User: A leucine in one of the target's loops stands out at this site, with two helices of the starting minibinder resting against it. The target is an archaeal release factor glutamine methyltransferase.

Target: MVYEASEDSFLLQKWVERLCPGKSVLDMGTGTGIQAVAAAKSGARRVVGLDIDKNAIEQASIAAKLKGVNVDFRVSDLFSGLFEGETFDIIIFNPPYLPADERLQGDIDLTGGETGNELTIRFLKEAKKFLTRSGFLLVICSSISNPFGTFNEAKNMGYEYEILEELGLALETLYCVKFTSIRA

Starting binder: QSFIAVIIRRIRRLLRRGDFDAARRYIISMEPALSPSDYREVLLLFFRLRRRYKRFYRRRFRRR

Folding the sequences together gives this model.
């Protein structure tokens, strides 16, 4: 297991700790569970962590036990591991903004576009039905992956967005973004 | 589009293919065309992108 402390994880954790007390929380792509554990330690009412990687889920479960917190970790392809009718006040997502699609190695550049946000857009589409009425998404976006294109697609899906914080780095700006569904 | 934006786009393409060595070689080849500060910033970006990529796609390093 490799611990990866990085600028995007640190930026997201600040807002997780601030926003998650008292809330039901879903950590999508939980990895080793850093955000899920942070949410639980901060006083979230309920935390579920999802990842497609079974080994990541096993490591996250160990980390949560060592930290003395209760997190429900499940192996899942995006939302497939959720039960029907499950909803959350906050859904967290820190996607790789350079998704690799091994099945389509040559297909990536055929369009001549550089989206890098395809997984985030898919997440936005599927997440809406898992939010409580007052729920929102907490997502990291990067300036090099067409973030305002992502925001525009989100508006077309019926979200509002608020950029909670920008973090300027060498040749990149990270955005911590809150997406709220306008209609129930 | 700026010269730096072109470099960033090329790095992203190479990283999406998993070709980390080619991306590193490309950046090194661009050093004469960059100021020392720009070169440093491009390297910092490359290492951040590589780290994020490896974090989410670790299994790709086991494939032939």
């Amino acid at each position: 297991m490799v611990y990866e402390a990085s600028e995007d994880s640190f930026l997201l954790q600040k807002w997780v700790e601030r926003l998650c007390p008292g809330k039901s929380v879903l950590d999508m792509g939980t990895g080793t569970g850093i955000q899920a554990v942070a949410a639980a330690k901060s006083g979230a009412r309920r935390v579920v962590g999802l990842d497609i990687d079974k080994n990541a889920i096993e490591q996250a479960s160990i980390a949560a036990k060592l930290k003395g917190v209760n997190v429900d970790f499940r192996v899942s392809d995006l939302f497939s591991g959720l039960f029907e009718g499950e909803t959350f006040d906050i859904i967290i997502f820190n996607p790789p903004y350079l998704p690799a699609d091994e099945r389509l190695q040559g297909d990536i550049d055929l369009t001549g576009g550089e989206t890098g946000n395809e997984l985030t857009i898919r997440f936005l589409k599927e997440a809406k039905k898992f939010l409580t009425r007052s729920g929102f998404l907490l997502v990291i976006c990067s300036s090099i992956s067409n973030p305002f294109g992502t925001f525009n697609e989100a508006k077309n899906m019926g979200y509002e967005y608020e950029i909670l914080e920008e973090l300027g780095l060498a040749l990149e700006t990270l955005y911590c973004v809150k997406f709220t569904s306008i209609r129930a | 589009q700026s010269f730096i934006a072109v470099i960033i786009r090329r790095i992203r393409r190479l990283l999406r293919r998993g070709d980390f060595d080619a991306a590193r070689r490309y950046i090194i080849s661009m050093e004469p065309a960059l100021s020392p500060s720009d070169y440093r910033e491009v390297l910092l970006l490359f290492f951040r992108l590589r780290r994020r990529y490896k974090r989410f796609y670790r299994r790709r390093f086991r494939r032939r």

That leucine is L171. Binder L45, in helix 3, touches it and target E172. What does L45F do?

Reply: All structures and binding effects here come from evaluating computer-built interfaces, not from measurement. L45F is predicted to impair binding severely, leaving no reliable pose. The ring may not fit this arrangement of the helices. The starting design remains the incumbent, the best so far.

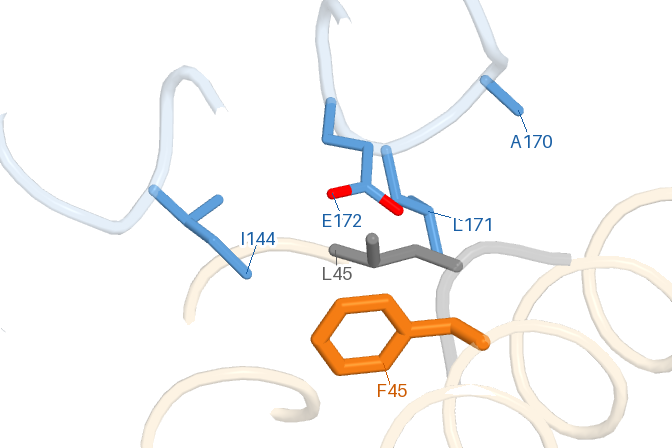
L45F beside target I144, L171 and E172, with the old side chain gray, the new one orange and target residues blue. Throughout, dashed lines are the polar contacts of just the one model drawn; some don't hold up in repeat predictions, and the text doesn't count them.

User: Suppose L45F comes with R16A and E41K. Binder R16 grazes target P99, I108 and E118, while E41 lies against target A170 and L171.

Reply: The modelled interaction gets much weaker, with no dependable placement. L45F could account for that, and its companions do not rescue it.

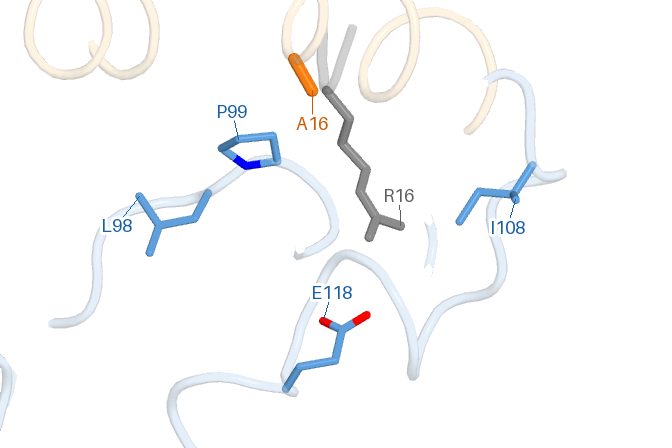
R16A near target L98, P99, I108 and E118.

User: Binder F46, in helix 3, has no lasting target contact. What about F46H?

Reply: It is predicted to destabilize the complex greatly. No trustworthy pose emerges, and contacts do not explain why. Perhaps the phenylalanine supports the binder's own fold.

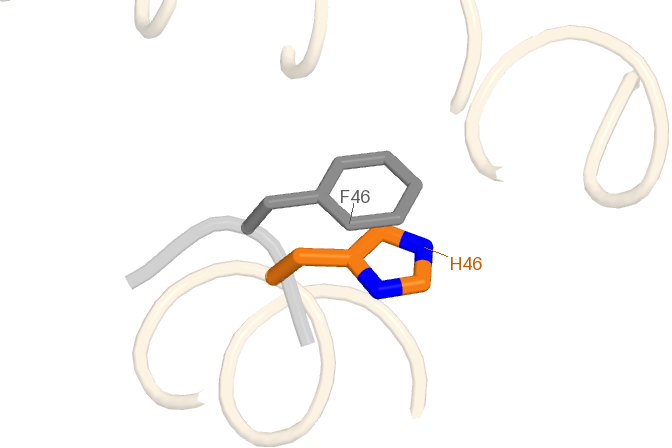
F46H, with no target residue close enough to draw.

User: Its neighbor F47 also lacks a steady target partner. And F47G?

Reply: This variant is predicted to bind far more weakly, and its placement is uncertain. Glycine makes a backbone flexible, so it may loosen helix 3.

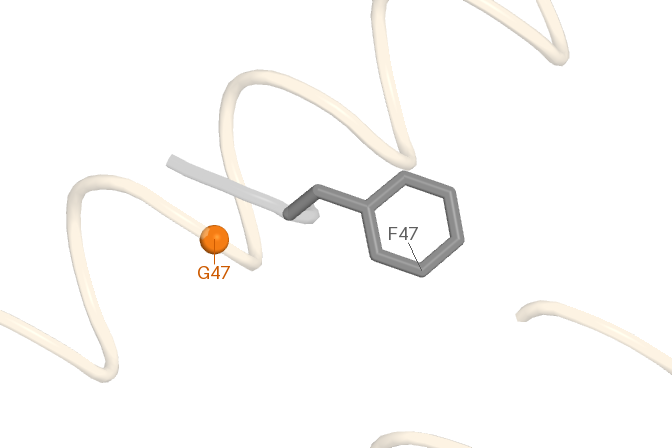
F47G, with no target residue within drawing range.

User: The next step is R16G, removing the helix 1 arginine that brushes target P99, I108 and E118. What follows?

Reply: The change is predicted to be harmless but no improvement, so the incumbent stays. In a shifted pose, G16 skims target D101, and binder R12 gains a hydrogen bond to the backbone of target Y97. The long side chain at 16 seems dispensable.

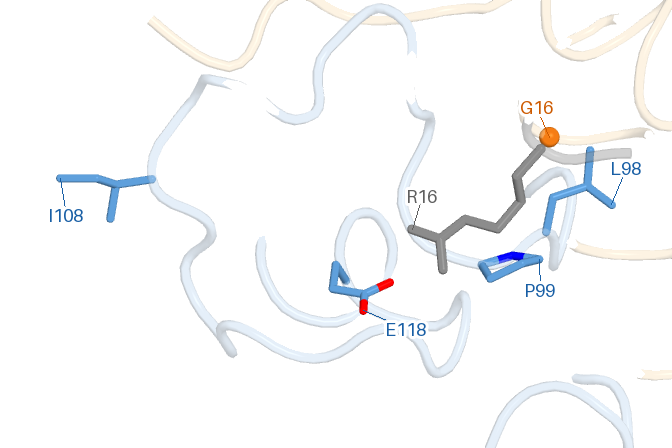
R16G alongside target L98, P99, I108 and E118.

User: What about R12I, R16A and E41K together? Binder R12 rests on target I144 and hydrogen-bonds to its backbone; R16 and E41 sit by target P99 and L171, respectively.

Reply: The modelled interaction gets stronger, making this the incumbent. The pose moves: I12 meets target Y97 and I144, A16 sits on target P99, and K41 keeps the glutamate's partners. Binder Y53 gains a hydrogen bond to the backbone of target Y97. Nonpolar side chains plausibly suit this hydrophobic patch, though no change is isolated.

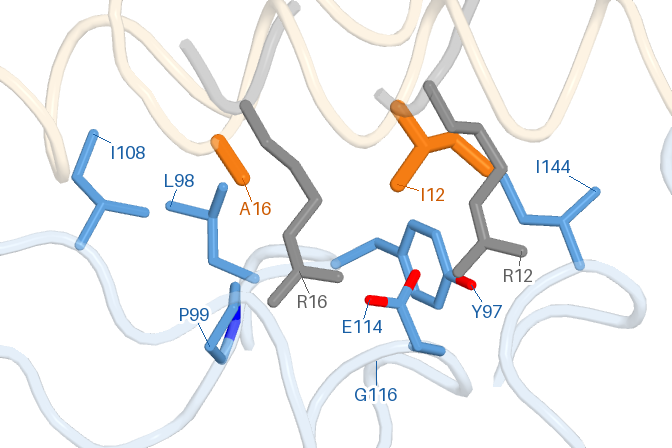
R12I and R16A among target Y97, L98, P99 and I144.

User: On that design, how do R40A, L45F and R63K fare? Binder L45 touches target L171 and E172; neither arginine has a steady contact.

Reply: Together they are predicted to improve binding, and all are carried forward. As the binder shifts, F45 spans target I144, L171 and E172, while K63 forms a salt bridge with target D107 and touches target L110. The ring was harmful in the earlier predictions, so its fit seems to depend on the surrounding sequence, possibly including binder I12.

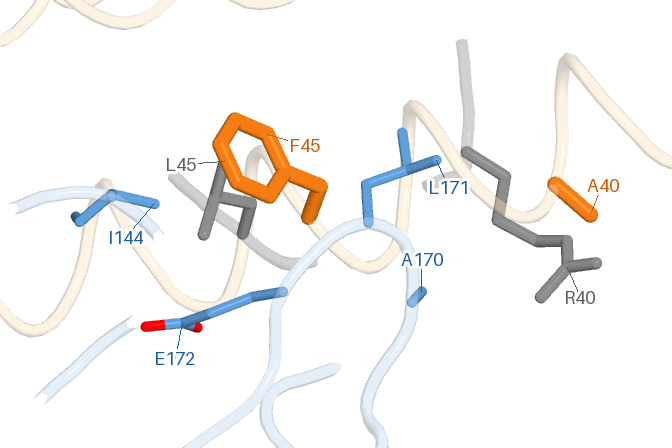
L45F and R40A, with target I144, A170, L171 and E172.

User: Now take I8V, L43Q and F45L. Binder I8 leans on target L171, L43 has no regular partner, and F45 has the contacts just described.

Reply: Predicted binding is about the same, and the incumbent stands. V8 only grazes target L171, and L45 retains just that leucine, but binder R52 and R55 gain salt bridges to target D8. These may offset the lost packing. Phenylalanine at 45 does not appear essential.

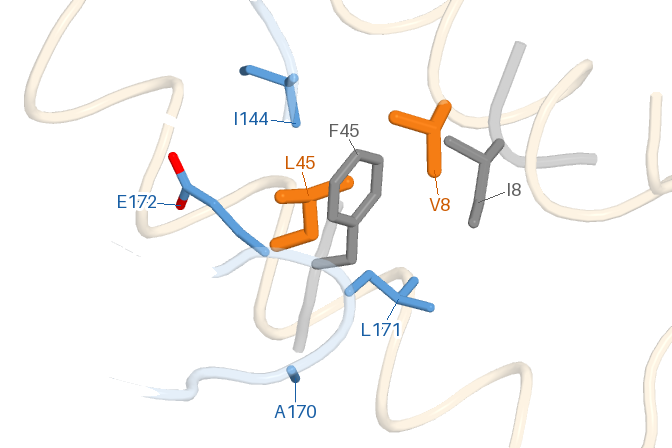
F45L and I8V near target I144, A170, L171 and E172.

User: What if F45Q alone replaces the ring lying across target I144, L171 and E172?

Reply: That is predicted to be very harmful, and no convincing pose remains. A polar amide is probably a poor match for the target's isoleucine and leucine.

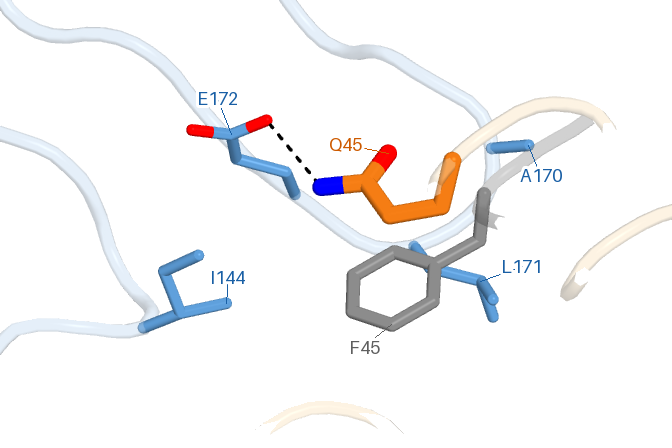
F45Q facing target I144, L171 and E172.

User: Consider Y53F, F56S and R62N. Binder Y53 touches target L98 and hydrogen-bonds to the P99 backbone. F56 contacts target L104, L110 and T111, and R62 scarcely reaches target N55.

Reply: The variant is predicted to bind more weakly and is dropped. F53 lies against target Y97 and L98 without the hydrogen bond, S56 touches target L98, and N62 has no stable partner. Losing the hydroxyl at 53 or the ring at 56 could each contribute.

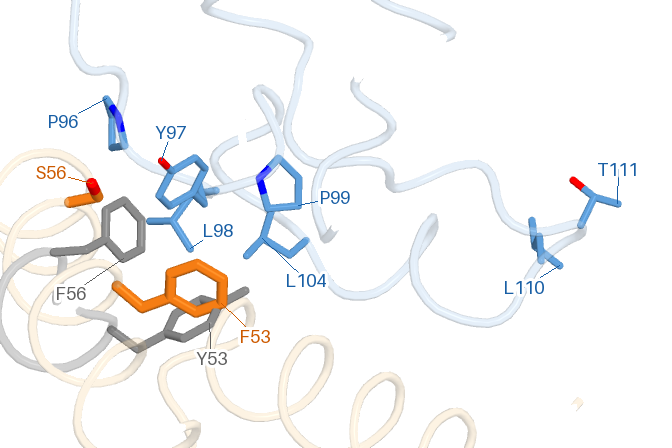
F56S and Y53F amid target Y97, L98, P99, L104, L110 and T111.

User: How about V42A, L44R and Y53S? The old residues contact target L171, A170 and the L98–P99 stretch, respectively.

Reply: This step is predicted to destabilize the complex badly. Without a reliable pose, new contacts cannot be read. Stripping hydrophobic surface from several places along helix 3 is a plausible cause.

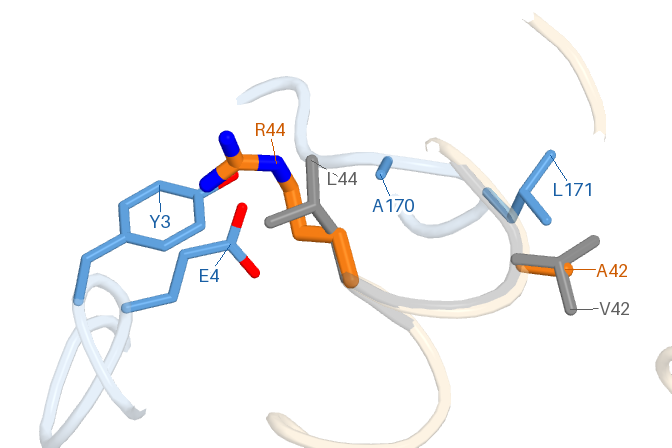
L44R and V42A laid onto the earlier design's pose, near target Y3, E4, A170 and L171.

User: And R17E, V42A and Y53H? Binder R17 rests against target D101, V42 against target L171, and Y53 against target L98 and P99.

Reply: The modelled interaction gets weaker, so the incumbent holds. E17 loses steady contact, A42 hardly reaches target L171, and H53 keeps target L98 but lacks the backbone hydrogen bond. Repulsion from target D101 or thinner packing may be responsible; this step cannot separate them.

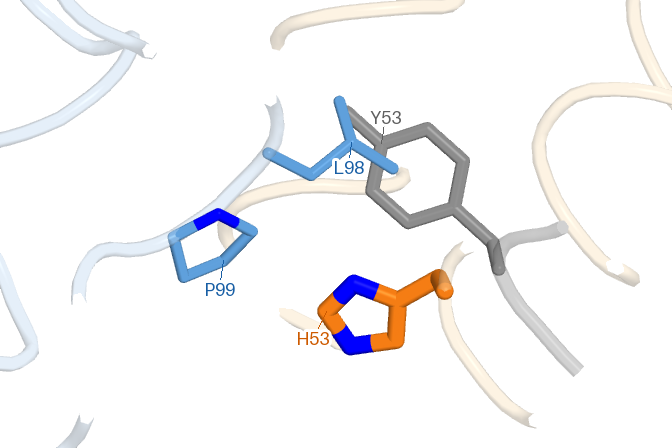
Y53H next to target L98 and P99.

User: Binder A16 currently sits on target A100. What does A16L do?

Reply: It is predicted to impair binding and is not kept. L16 meets target P99 and the pose moves, costing binder R52 and Y53 their packing against target L98, and Y53 its hydrogen bond. The bulkier side chain may nudge the binder off this loop.

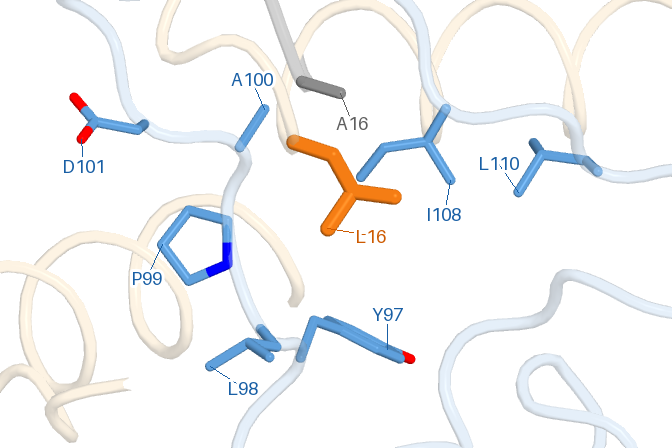
A16L by target L98, P99, A100 and D101.

User: What happens with F45V, R48N and R52I? Binder F45 covers target I144, L171 and E172, and both arginines form salt bridges with that glutamate. R48 also engages target E4, L169 and the A170 backbone, while R52 touches target Y97 and L98.

Reply: The design is predicted to bind much more weakly, with no credible pose, and is discarded. It probably suffers from losing positive charge opposite acidic residues, hydrophobic reach, or both.

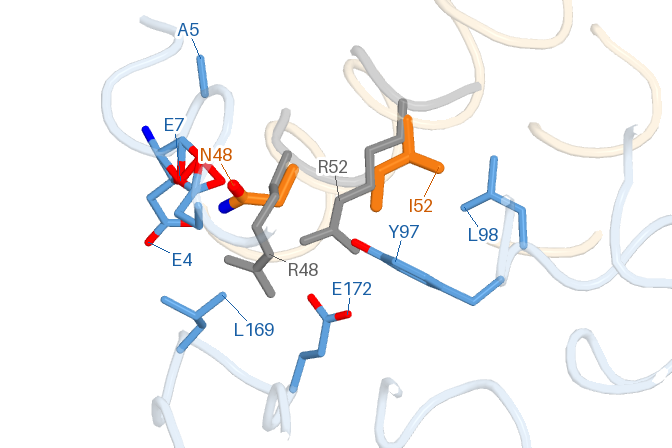
R48N and R52I laid onto the earlier design's pose, with target E4, E7, Y97, L169 and E172.

User: Binder L49, in helix 3, presses against target I144. What about L49I?

Reply: This change is predicted to stabilize the complex, giving a new incumbent. I49 itself only brushes target L98, I144 and E172. In the adjusted pose, binder R52 gains a salt bridge to target E7 and a hydrogen bond to target Y97, and binder R55 pairs with target D8, though K63 loses its bridge to target D107. The benefit seems indirect, with the differently branched side chain perhaps reseating the helix.

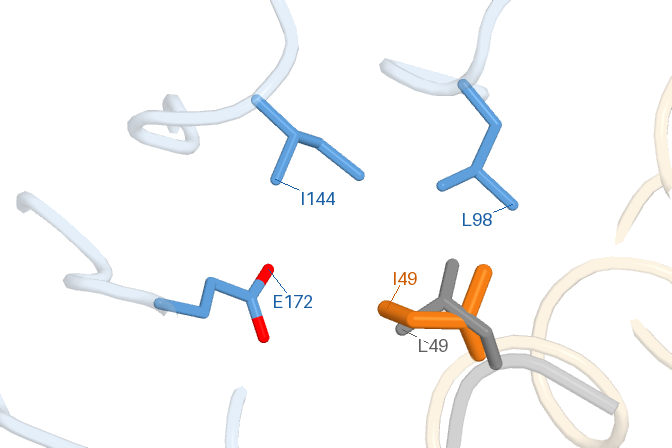
L49I beside target L98, I144 and E172.

User: Which design comes out best overall?

Reply: The one carrying R12I, R16A, R40A, E41K, L45F, L49I and R63K. It is predicted to bind far more tightly than the start, with a confidently modelled interface.

Final binder: QSFIAVIIRRIIRLLARGDFDAARRYIISMEPALSPSDYAKVLLFFFRIRRRYKRFYRRRFRKR

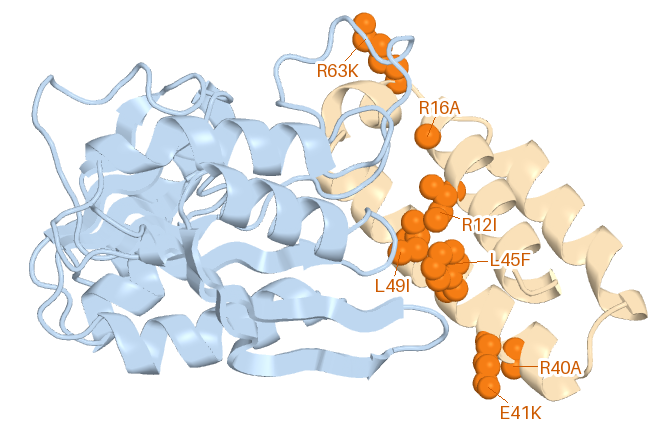
The whole final complex, target pale blue and binder pale orange, with side chains that differ from the start as orange spheres.

User: What does this target want from a binder?

Reply: The predictions favor hydrophobic cover for target I144, A170 and L171, supplied by binder I4, I8, I12, L44 and position 45, where leucine or phenylalanine can serve depending on context. Nearby, isoleucine is preferred to leucine at 49.

They also favor binder arginines at 48, 51, 52 and 55, facing the acidic patch of target E7, D8 and E172. Along the target loop from P95 to A100, they favor a small binder residue at 16 and the aromatics Y53, F56 and Y57, with the tyrosines hydrogen-bonding to the target backbone. Many of these preferences rest on contacts or grouped changes rather than isolated ones.

They argue against glutamine at 45, leucine at 16, and combinations that strip away the central arginines or aromatics. They also warn against treating binder F46 and F47 as spare: neither holds the target steadily, yet histidine at 46 and glycine at 47 are each predicted to be very harmful.